Designing a minibinder for archaeal ribosomal protein eL18

The target, large ribosomal subunit protein eL18 from Archaea: MTKRTGPTNESTKQIIVSLYHASEKNKVKLWRDIAERLQKSSRIIPSVNLSKIEKYAKNETETIIIPGKLLGDGLITKKITVSSLKASKAAIKKLTACGGKYITLEELIKTNPKGKTTRIMA

The starting binder, 91 residues long: SAERRFIMRVLARFREQIEISIRLLAENPNLSEQILREKIETMNARISVNQDLLQIVDPGDHELVRIIRMLIRMAREVLAELLRRLRRYNQ

Predicted structure:
């Protein structure tokens, strides 16, 4: 077996299943879109640094969803909630320091099942 | 410089958030354990980020250095009070 497609990590597979279920249960295409992106990304995982969030976030009310990794390069002044598959400790620390919040994708599904006021950034 | 102005905006945000925390503590003597733990995490993050900033800013920029050190001192005072209150829950 030399072919590798999609994620090989069991926790990643579990969150993908949760996203598909949340999409069906809540009639929300957002969760399916995120799941499809994560399923495709095992070779090229998108990474987003805090500097990109600071530059491109439109407001402080939207939750930013990264179908990949949150990285900690740069600084951030915007009080933003960010959710992602993975995040560096440095990114979480800087986000927390400015009053923002990091939540896992599982937490996001639980607290915002309809995906209101969210935006995918990759 | 644009970098200095950006750093100043970051520091202003930290100051605002620390001052909000000071007011919260003064007005709410019985904050829940969960709120205390969240505020402790935030204050530790602020101290750490400011310590990192202190290592990279121009040490000759006395105004910037003074502001960073003041924020670390303010955050440590808030952290000490948060930890003091948290200990009551862990008795």
């Amino acid at each position: 077996m030399t072919k590798r497609t999609g994620p090989t990590n069991e926790s990643t597979k579990q969150i993908i299943v949760s996203l598909y279920h949340a999409s069906e249960k809540n009639k929300v295409k957002l969760w399916r879109d995120i799941a499809e992106r994560l399923q495709k990304s095992s070779r090229i995982i998108p990474s987003v640094n805090l500097s990109k969030i600071e530059k491109y976030a439109k407001n402080e009310t939207e939750t930013i969803i990264i179908p990949g990794k949150l990285l900690g390069d740069g600084l951030i002044t915007k009080k933003i909630t960010v959710s992602s598959l993975k995040a560096s400790k440095a990114a979480i620390k800087k986000l927390t320091a400015c009053g923002g919040k990091y939540i896992t994708l599982e937490e996001l599904i639980k607290t915002n099942p309809k995906g209101k006021t969210t935006r995918i950034m990759a | 410089s644009a970098e200095r102005r950006f750093i100043m905006r970051v520091l202003a945000r930290f100051r605002e958030q620390i001052e909000i925390s000071i007011r919260l503590l003064a007005e709410n003597p019985n904050l829940s354990e969960q709120i205390l733990r969240e505020k402790i995490e935030t204050m530790n993050a602020r101290i750490s980020v400011n310590q990192d900033l202190l290592q990279i800013v121009d040490p000759g920029d006395h105004e910037l250095v003074r502001i960073i050190r003041m924020l670390i001192r303010m955050a440590r005072e808030v952290l000490a009070e948060l930890l003091r209150r948290l200990r009551r829950y862990n008795q």

The target site combines helix residues E54, K93, K94, T96, A97 and C98 with loop residues E60, L75, I76, T77 and G99. The binder's first helix lies across target L75 and T77, and its second runs along target K93 to A97.

All structures and outcomes here are computed predictions, with no affinity measurements behind them. Each trial makes substitutions in the parent, the best binder so far, and is compared with it. Substituted residues always belong to the binder, and the residues they touch to the target.

I20, in the first helix, has no steady target contact, and E41, in the second, grazes T96. What do I20E and E41D do together? Predicted affinity rises, and both are carried forward. E20 still has no steady partner and D41 still grazes T96, so the contacts do not explain the gain.

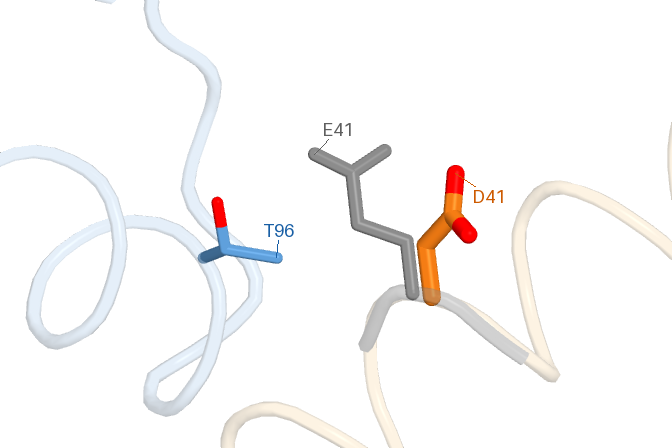
E41D beside target T96, with the old side chain gray, the new one orange and target residues blue. These views use one predicted model apiece and draw its polar contacts as dashes; the description keeps to bonds found in a majority of the models.

Q17, in the first helix, rests against C98 and hydrogen-bonds to its backbone, while T42, in the second, brushes T96 and A97. How does Q17H with T42K fare? Predicted affinity falls sharply, and the parent stays. The variant cannot be placed reliably on the target. Histidine may miss the hydrogen bond, or lysine may crowd the target helix.

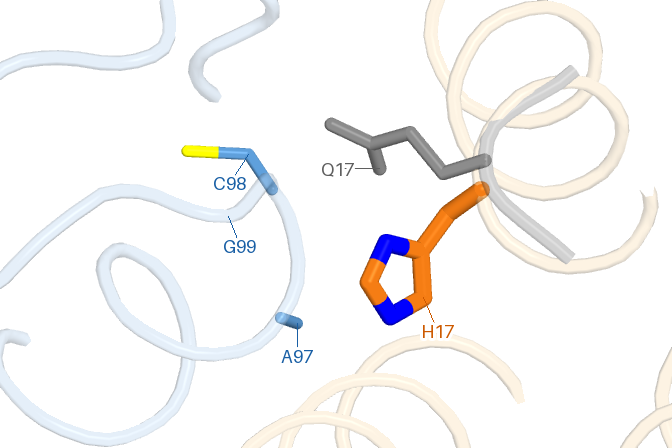
Q17H laid onto the parent's pose, near target A97, C98 and G99.

In the second helix, D41 grazes T96, S48 touches and hydrogen-bonds to K93, and V49 nestles among K93, K94 and A97. What follows from D41L, S48E and V49E? The predicted effect is strongly negative, and none is kept. No dependable complex emerges. Glutamates might seem suited to the target's lysines, but these close-fitting positions may lack room for a long, charged group.

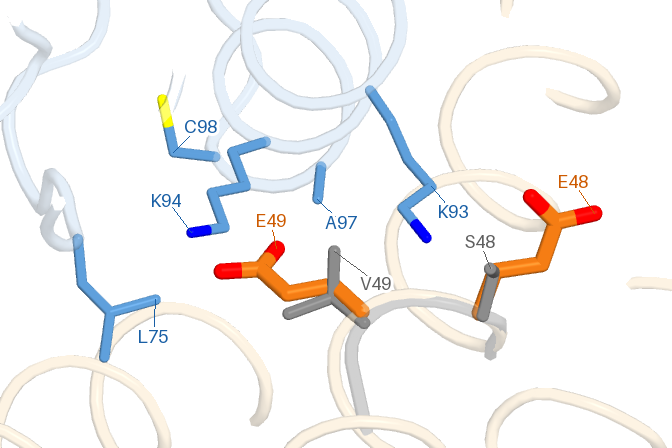
V49E and S48E on the parent's pose, with target K93, K94 and A97.

F14, in the first helix, leans on A97. R46, in the second, touches A97 and hydrogen-bonds to its backbone, and D41 skims T96. What is the effect of F14I, D41T and R46Y? The variant is a far poorer predicted binder and is dropped. Its placement is uncertain. Losing the ring at 14 or adding one at 46 could spoil the fit around A97, but the trial cannot separate the causes.

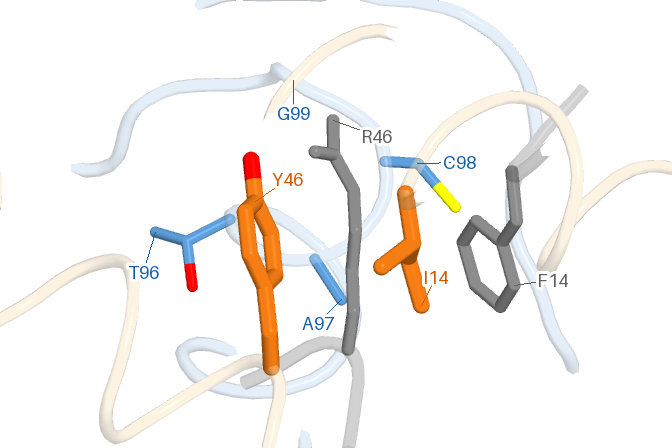
R46Y and F14I near target T96, A97, C98 and G99.

R9, in the first helix, forms a salt bridge with E54. In the second, D52 forms one with K93, and L53 just reaches L75. How do R9Y, D52N and L53V change things? Predicted affinity falls steeply, so the parent stands. No clear binding position is found. Neither tyrosine nor asparagine is charged, so losing the salt bridges is a plausible cause.

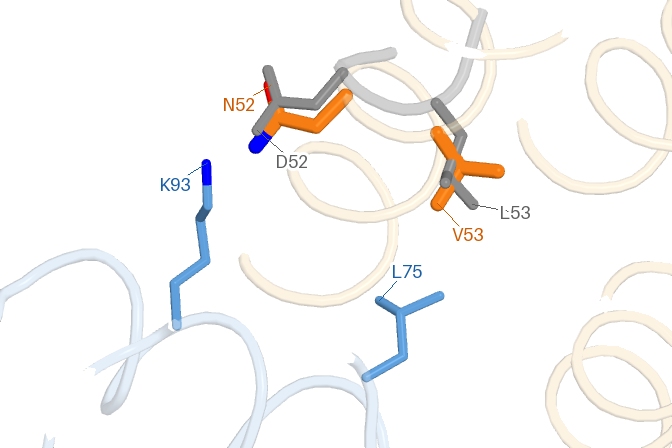
D52N and L53V overlaid on the parent's pose, beside target L75 and K93.

F14 rests its ring on A97. What does F14L do alone? Its predicted effect is severely negative, and phenylalanine stays. The binder no longer settles convincingly on the site. Leucine is also hydrophobic, which suggests that this position needs the reach or flat face of an aromatic ring.

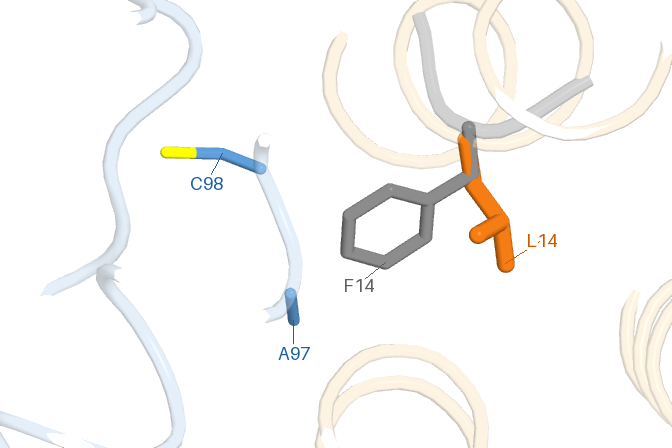
F14L on the parent's pose, next to target A97 and C98.

In the first helix, F6 lies against E54, L75 and T77, R9 pairs with E54, and F14 touches A97. What comes of F6I, R9K and F14W? Predicted affinity falls, and the set is discarded. W14 reaches both A97 and C98, but I6 and K9 have no steady contacts, and binder V49 loses touch with target A97. Those losses probably outweigh anything the larger ring adds.

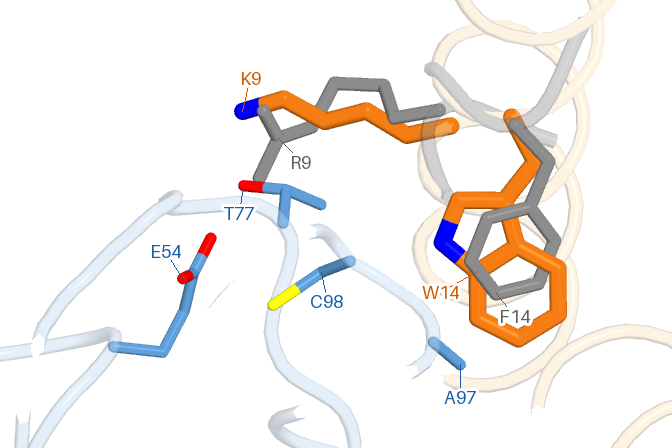
F14W and R9K with target E54, T77, A97 and C98.

With F14 still against A97 in the parent, how does F14Y compare? It is a better predicted binder and becomes the parent. Y14 rests on C98 as well as A97. Tyrosine keeps the ring and extends it with a hydroxyl, which likely lets it cover more of the end of the target helix.

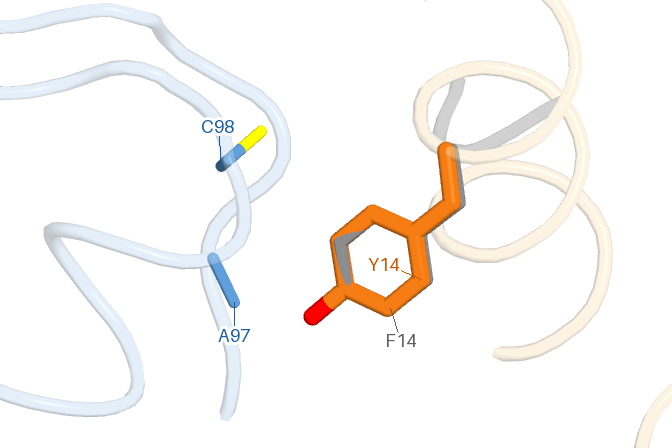
F14Y beside target A97 and C98.

Q17 hydrogen-bonds to the backbone of C98. What happens when Q17N shortens the side chain by a carbon? The predicted effect is negative, and glutamine is retained. N17 still bonds to that backbone, so the contacts leave the drop unexplained. The shorter amide may reach it less comfortably.

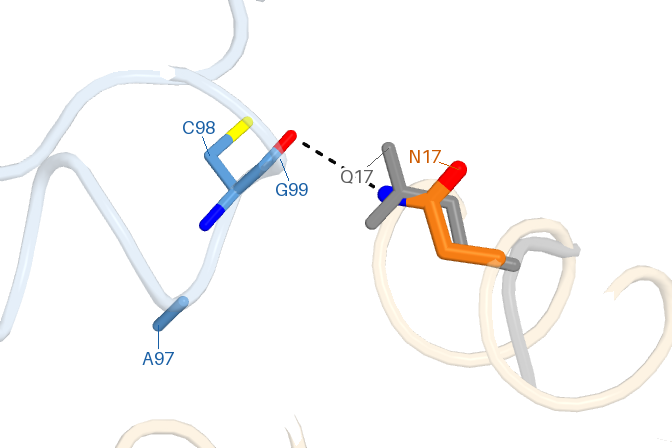
Q17N near target A97, C98 and G99.

In the first helix, V10 sits against L75 and T77, and R13 forms a salt bridge with E60. Where do V10R and R13Y lead? Predicted affinity falls heavily, and neither is kept. The modelled arrangement is unreliable. Arginine may be too long and polar for valine's place on the target loop, and tyrosine cannot replace the charge facing E60.

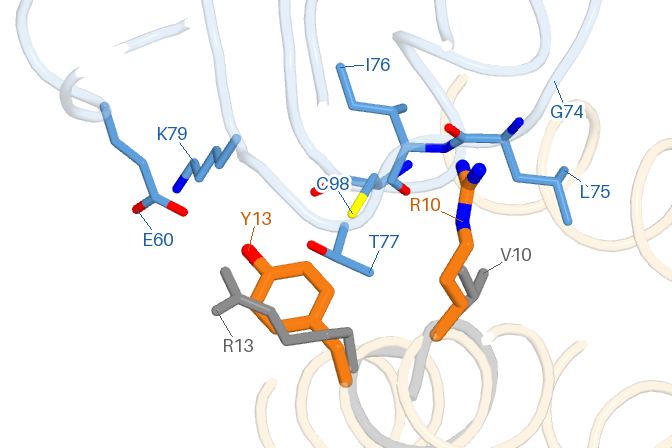
V10R and R13Y set on the parent's pose, with target E60, L75 and T77.

D41 makes only glancing contact with T96. What does D41Q do? Predicted affinity is essentially unchanged, and the parent keeps D41. Q41 touches T96 just as lightly, suggesting that a negative charge matters little at this edge of the interface.

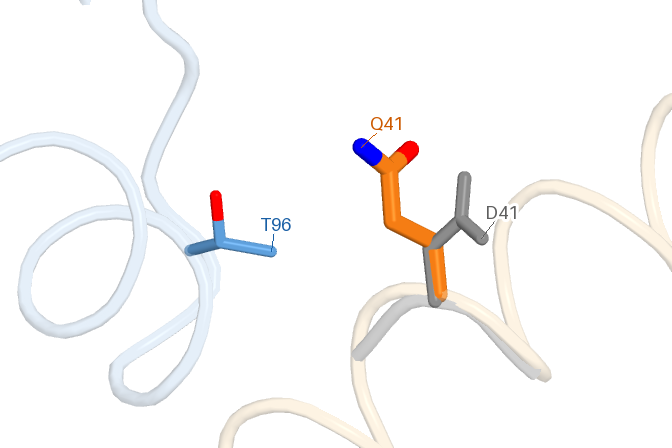
D41Q next to target T96.

F6 covers E54, L75 and T77, and R9 pairs with E54. How does the binder respond to F6M and R9Q? The predicted effect is about neutral, and the parent remains. M6 touches E54 and L75, while Q9 gives up the salt bridge and only brushes T77. Flexible, hydrophobic methionine seems an adequate stand-in for the ring, and the bridge appears dispensable in this pairing.

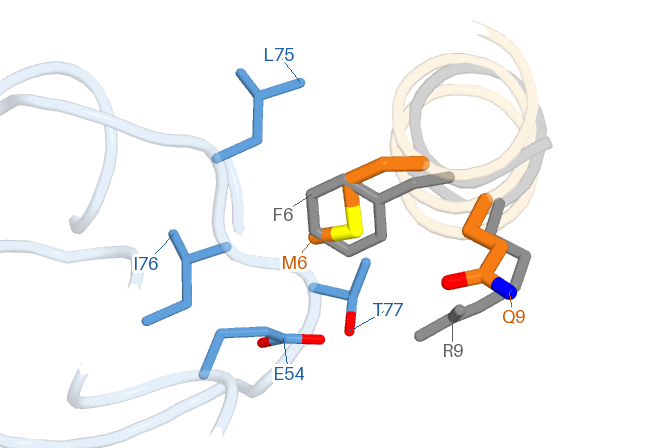
F6M and R9Q with target E54, L75, I76 and T77.

Alongside the contacts of F6 with E54, L75 and T77, R9 and R13 form salt bridges with E54 and E60, respectively. What results from F6W, R9A and R13S? This is a much poorer predicted binder, and it is set aside. No trustworthy complex is obtained. Trimming both arginines may remove too much support from the first helix, or tryptophan may be too bulky.

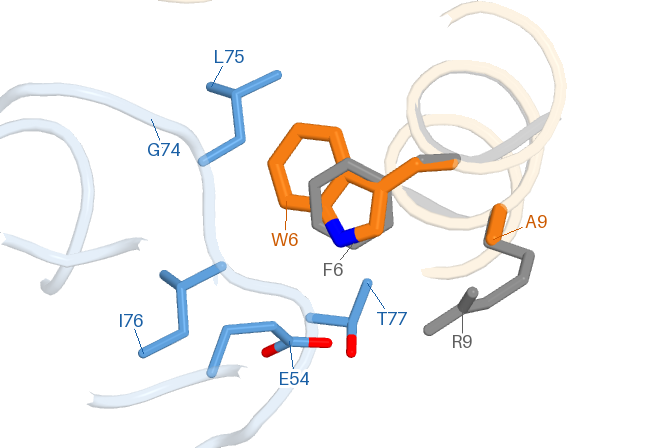
F6W and R9A laid onto the parent's pose, near target E54, L75 and T77.

V49 sits among K93, K94 and A97. What does V49E do by itself? Predicted affinity falls drastically, and valine stays. The binder has no well-defined position. Valine probably fits against alanine and the nonpolar stems of the lysines, where a carboxylate would be costly to bury. This substitution could alone account for the earlier result with D41L and S48E, so those two remain unjudged.

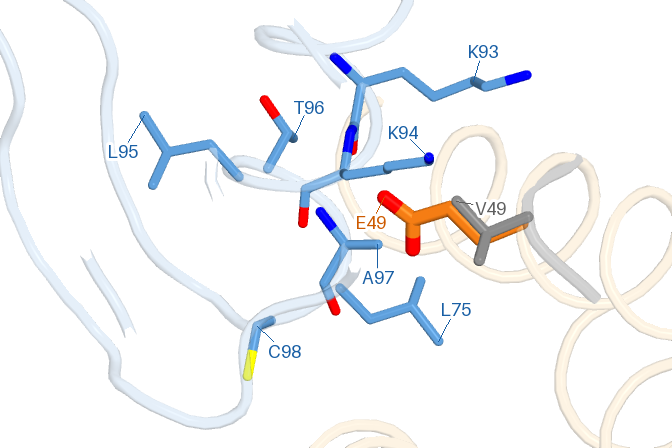
V49E on the parent's pose, among target K93, K94 and A97.

T42 lightly touches T96 and A97, and D52 pairs with K93. How do T42F and D52V fare? Their predicted effect is strongly negative, leaving the parent in place. The new contacts cannot be read reliably. Both trials that remove the charge at 52 go badly, which points to the K93 salt bridge, although neither isolates it and a ring at 42 could also clash.

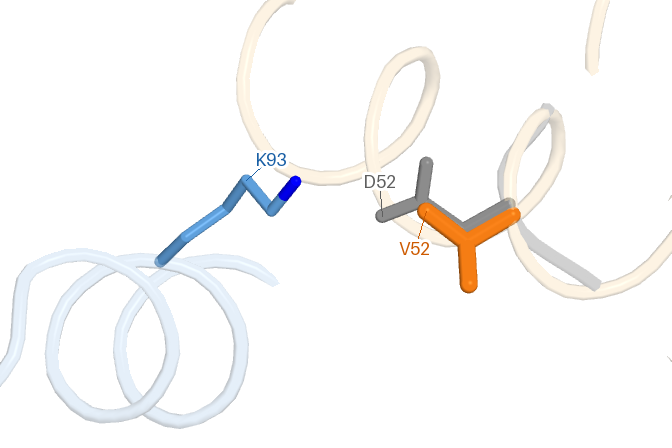
D52V overlaid on the parent's pose, beside target K93.

A45, in the second helix, tucks against K93, T96 and A97, while R46 touches A97 and bonds to its backbone. What follows from A45K and R46N? Predicted affinity falls far below the parent's, and both are dropped. The variant finds no convincing fit. Lysine may overfill alanine's space and repel target K93, though asparagine could contribute by covering less of A97.

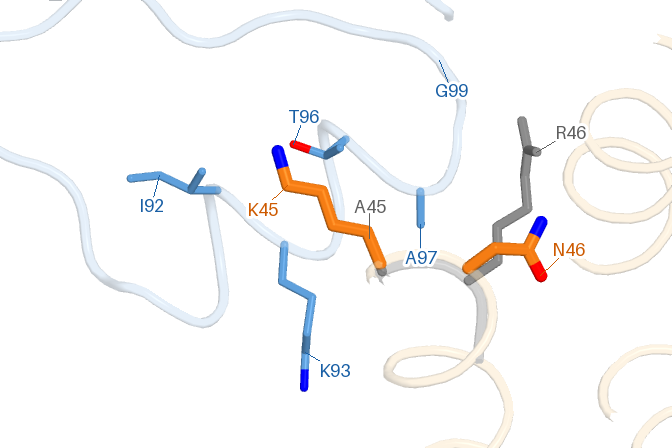
A45K and R46N on the parent's pose, with target K93, T96 and A97.

R46 lies on A97 and hydrogen-bonds to its backbone, whereas I56, in the second helix, and V78, in the third, have no steady target contact. What do R46I, I56E and V78T do? The predicted effect is positive, and all three enter the parent. I46 rests on A97 without the hydrogen bond, and E56 and T78 gain no steady partners. Binder Q17 also trades its backbone hydrogen bond for packing against target C98 and G99. A snugger fit here may explain the gain, but no single substitution can be credited.

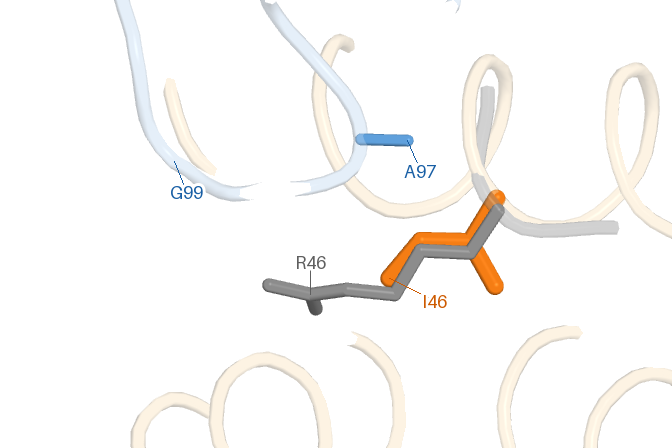
R46I beside target A97 and G99.

R13 forms a salt bridge with E60, hydrogen-bonds to the backbone of T77 and touches C98. What is the effect of R13H? Predicted affinity holds about level, and the parent keeps arginine. H13 retains the backbone bond and lies against T77, but loses the E60 and C98 contacts. The new packing may offset those losses.

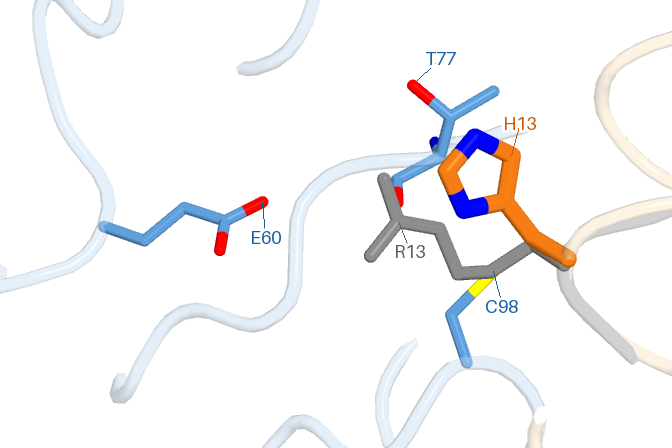
R13H with target E60, T77 and C98.

The best design overall carries F14Y, I20E, E41D, R46I, I56E and V78T, and is a far better predicted binder than the start, with a confidently modelled interface.

Its sequence: SAERRFIMRVLARYREQIEESIRLLAENPNLSEQILREKIDTMNAIISVNQDLLQEVDPGDHELVRIIRMLIRMARETLAELLRRLRRYNQ

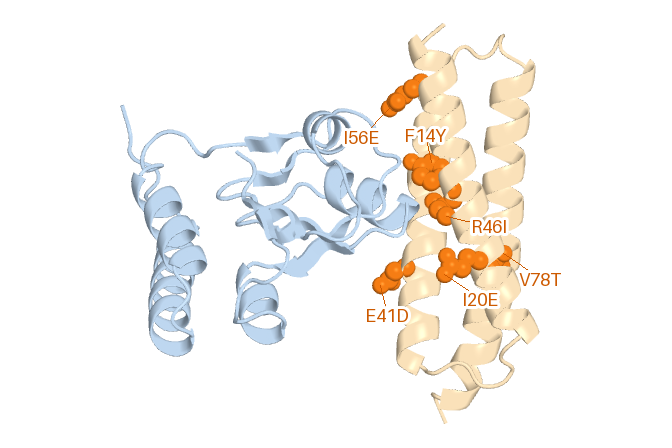
The final complex, with the target pale blue, the binder pale orange and side chains that differ from the start as orange spheres.

On the binder's first helix, the predictions favor an aromatic ring at 14 against target A97 and C98, with tyrosine ahead of phenylalanine, and glutamine over asparagine at 17. Hydrophobic side chains at 6 and 10 cover the target loop around L75 and T77. Methionine at 6 is tolerated together with glutamine at 9, and either arginine or histidine at 13 can bond to the backbone of target T77.

On the second helix, the favored design places compact, nonpolar A45, I46 and V49 against target K93 to A97, while binder S48 and D52 engage target K93 through a hydrogen bond and a salt bridge. Position 41 is more forgiving. The predictions argue most clearly against leucine at 14 and glutamate at 49. With less certainty, because the substitutions come in groups, they also disfavor long, charged side chains at 10 or 45, bulk at 42, losing the charge at 52, and shortening both arginines at 9 and 13.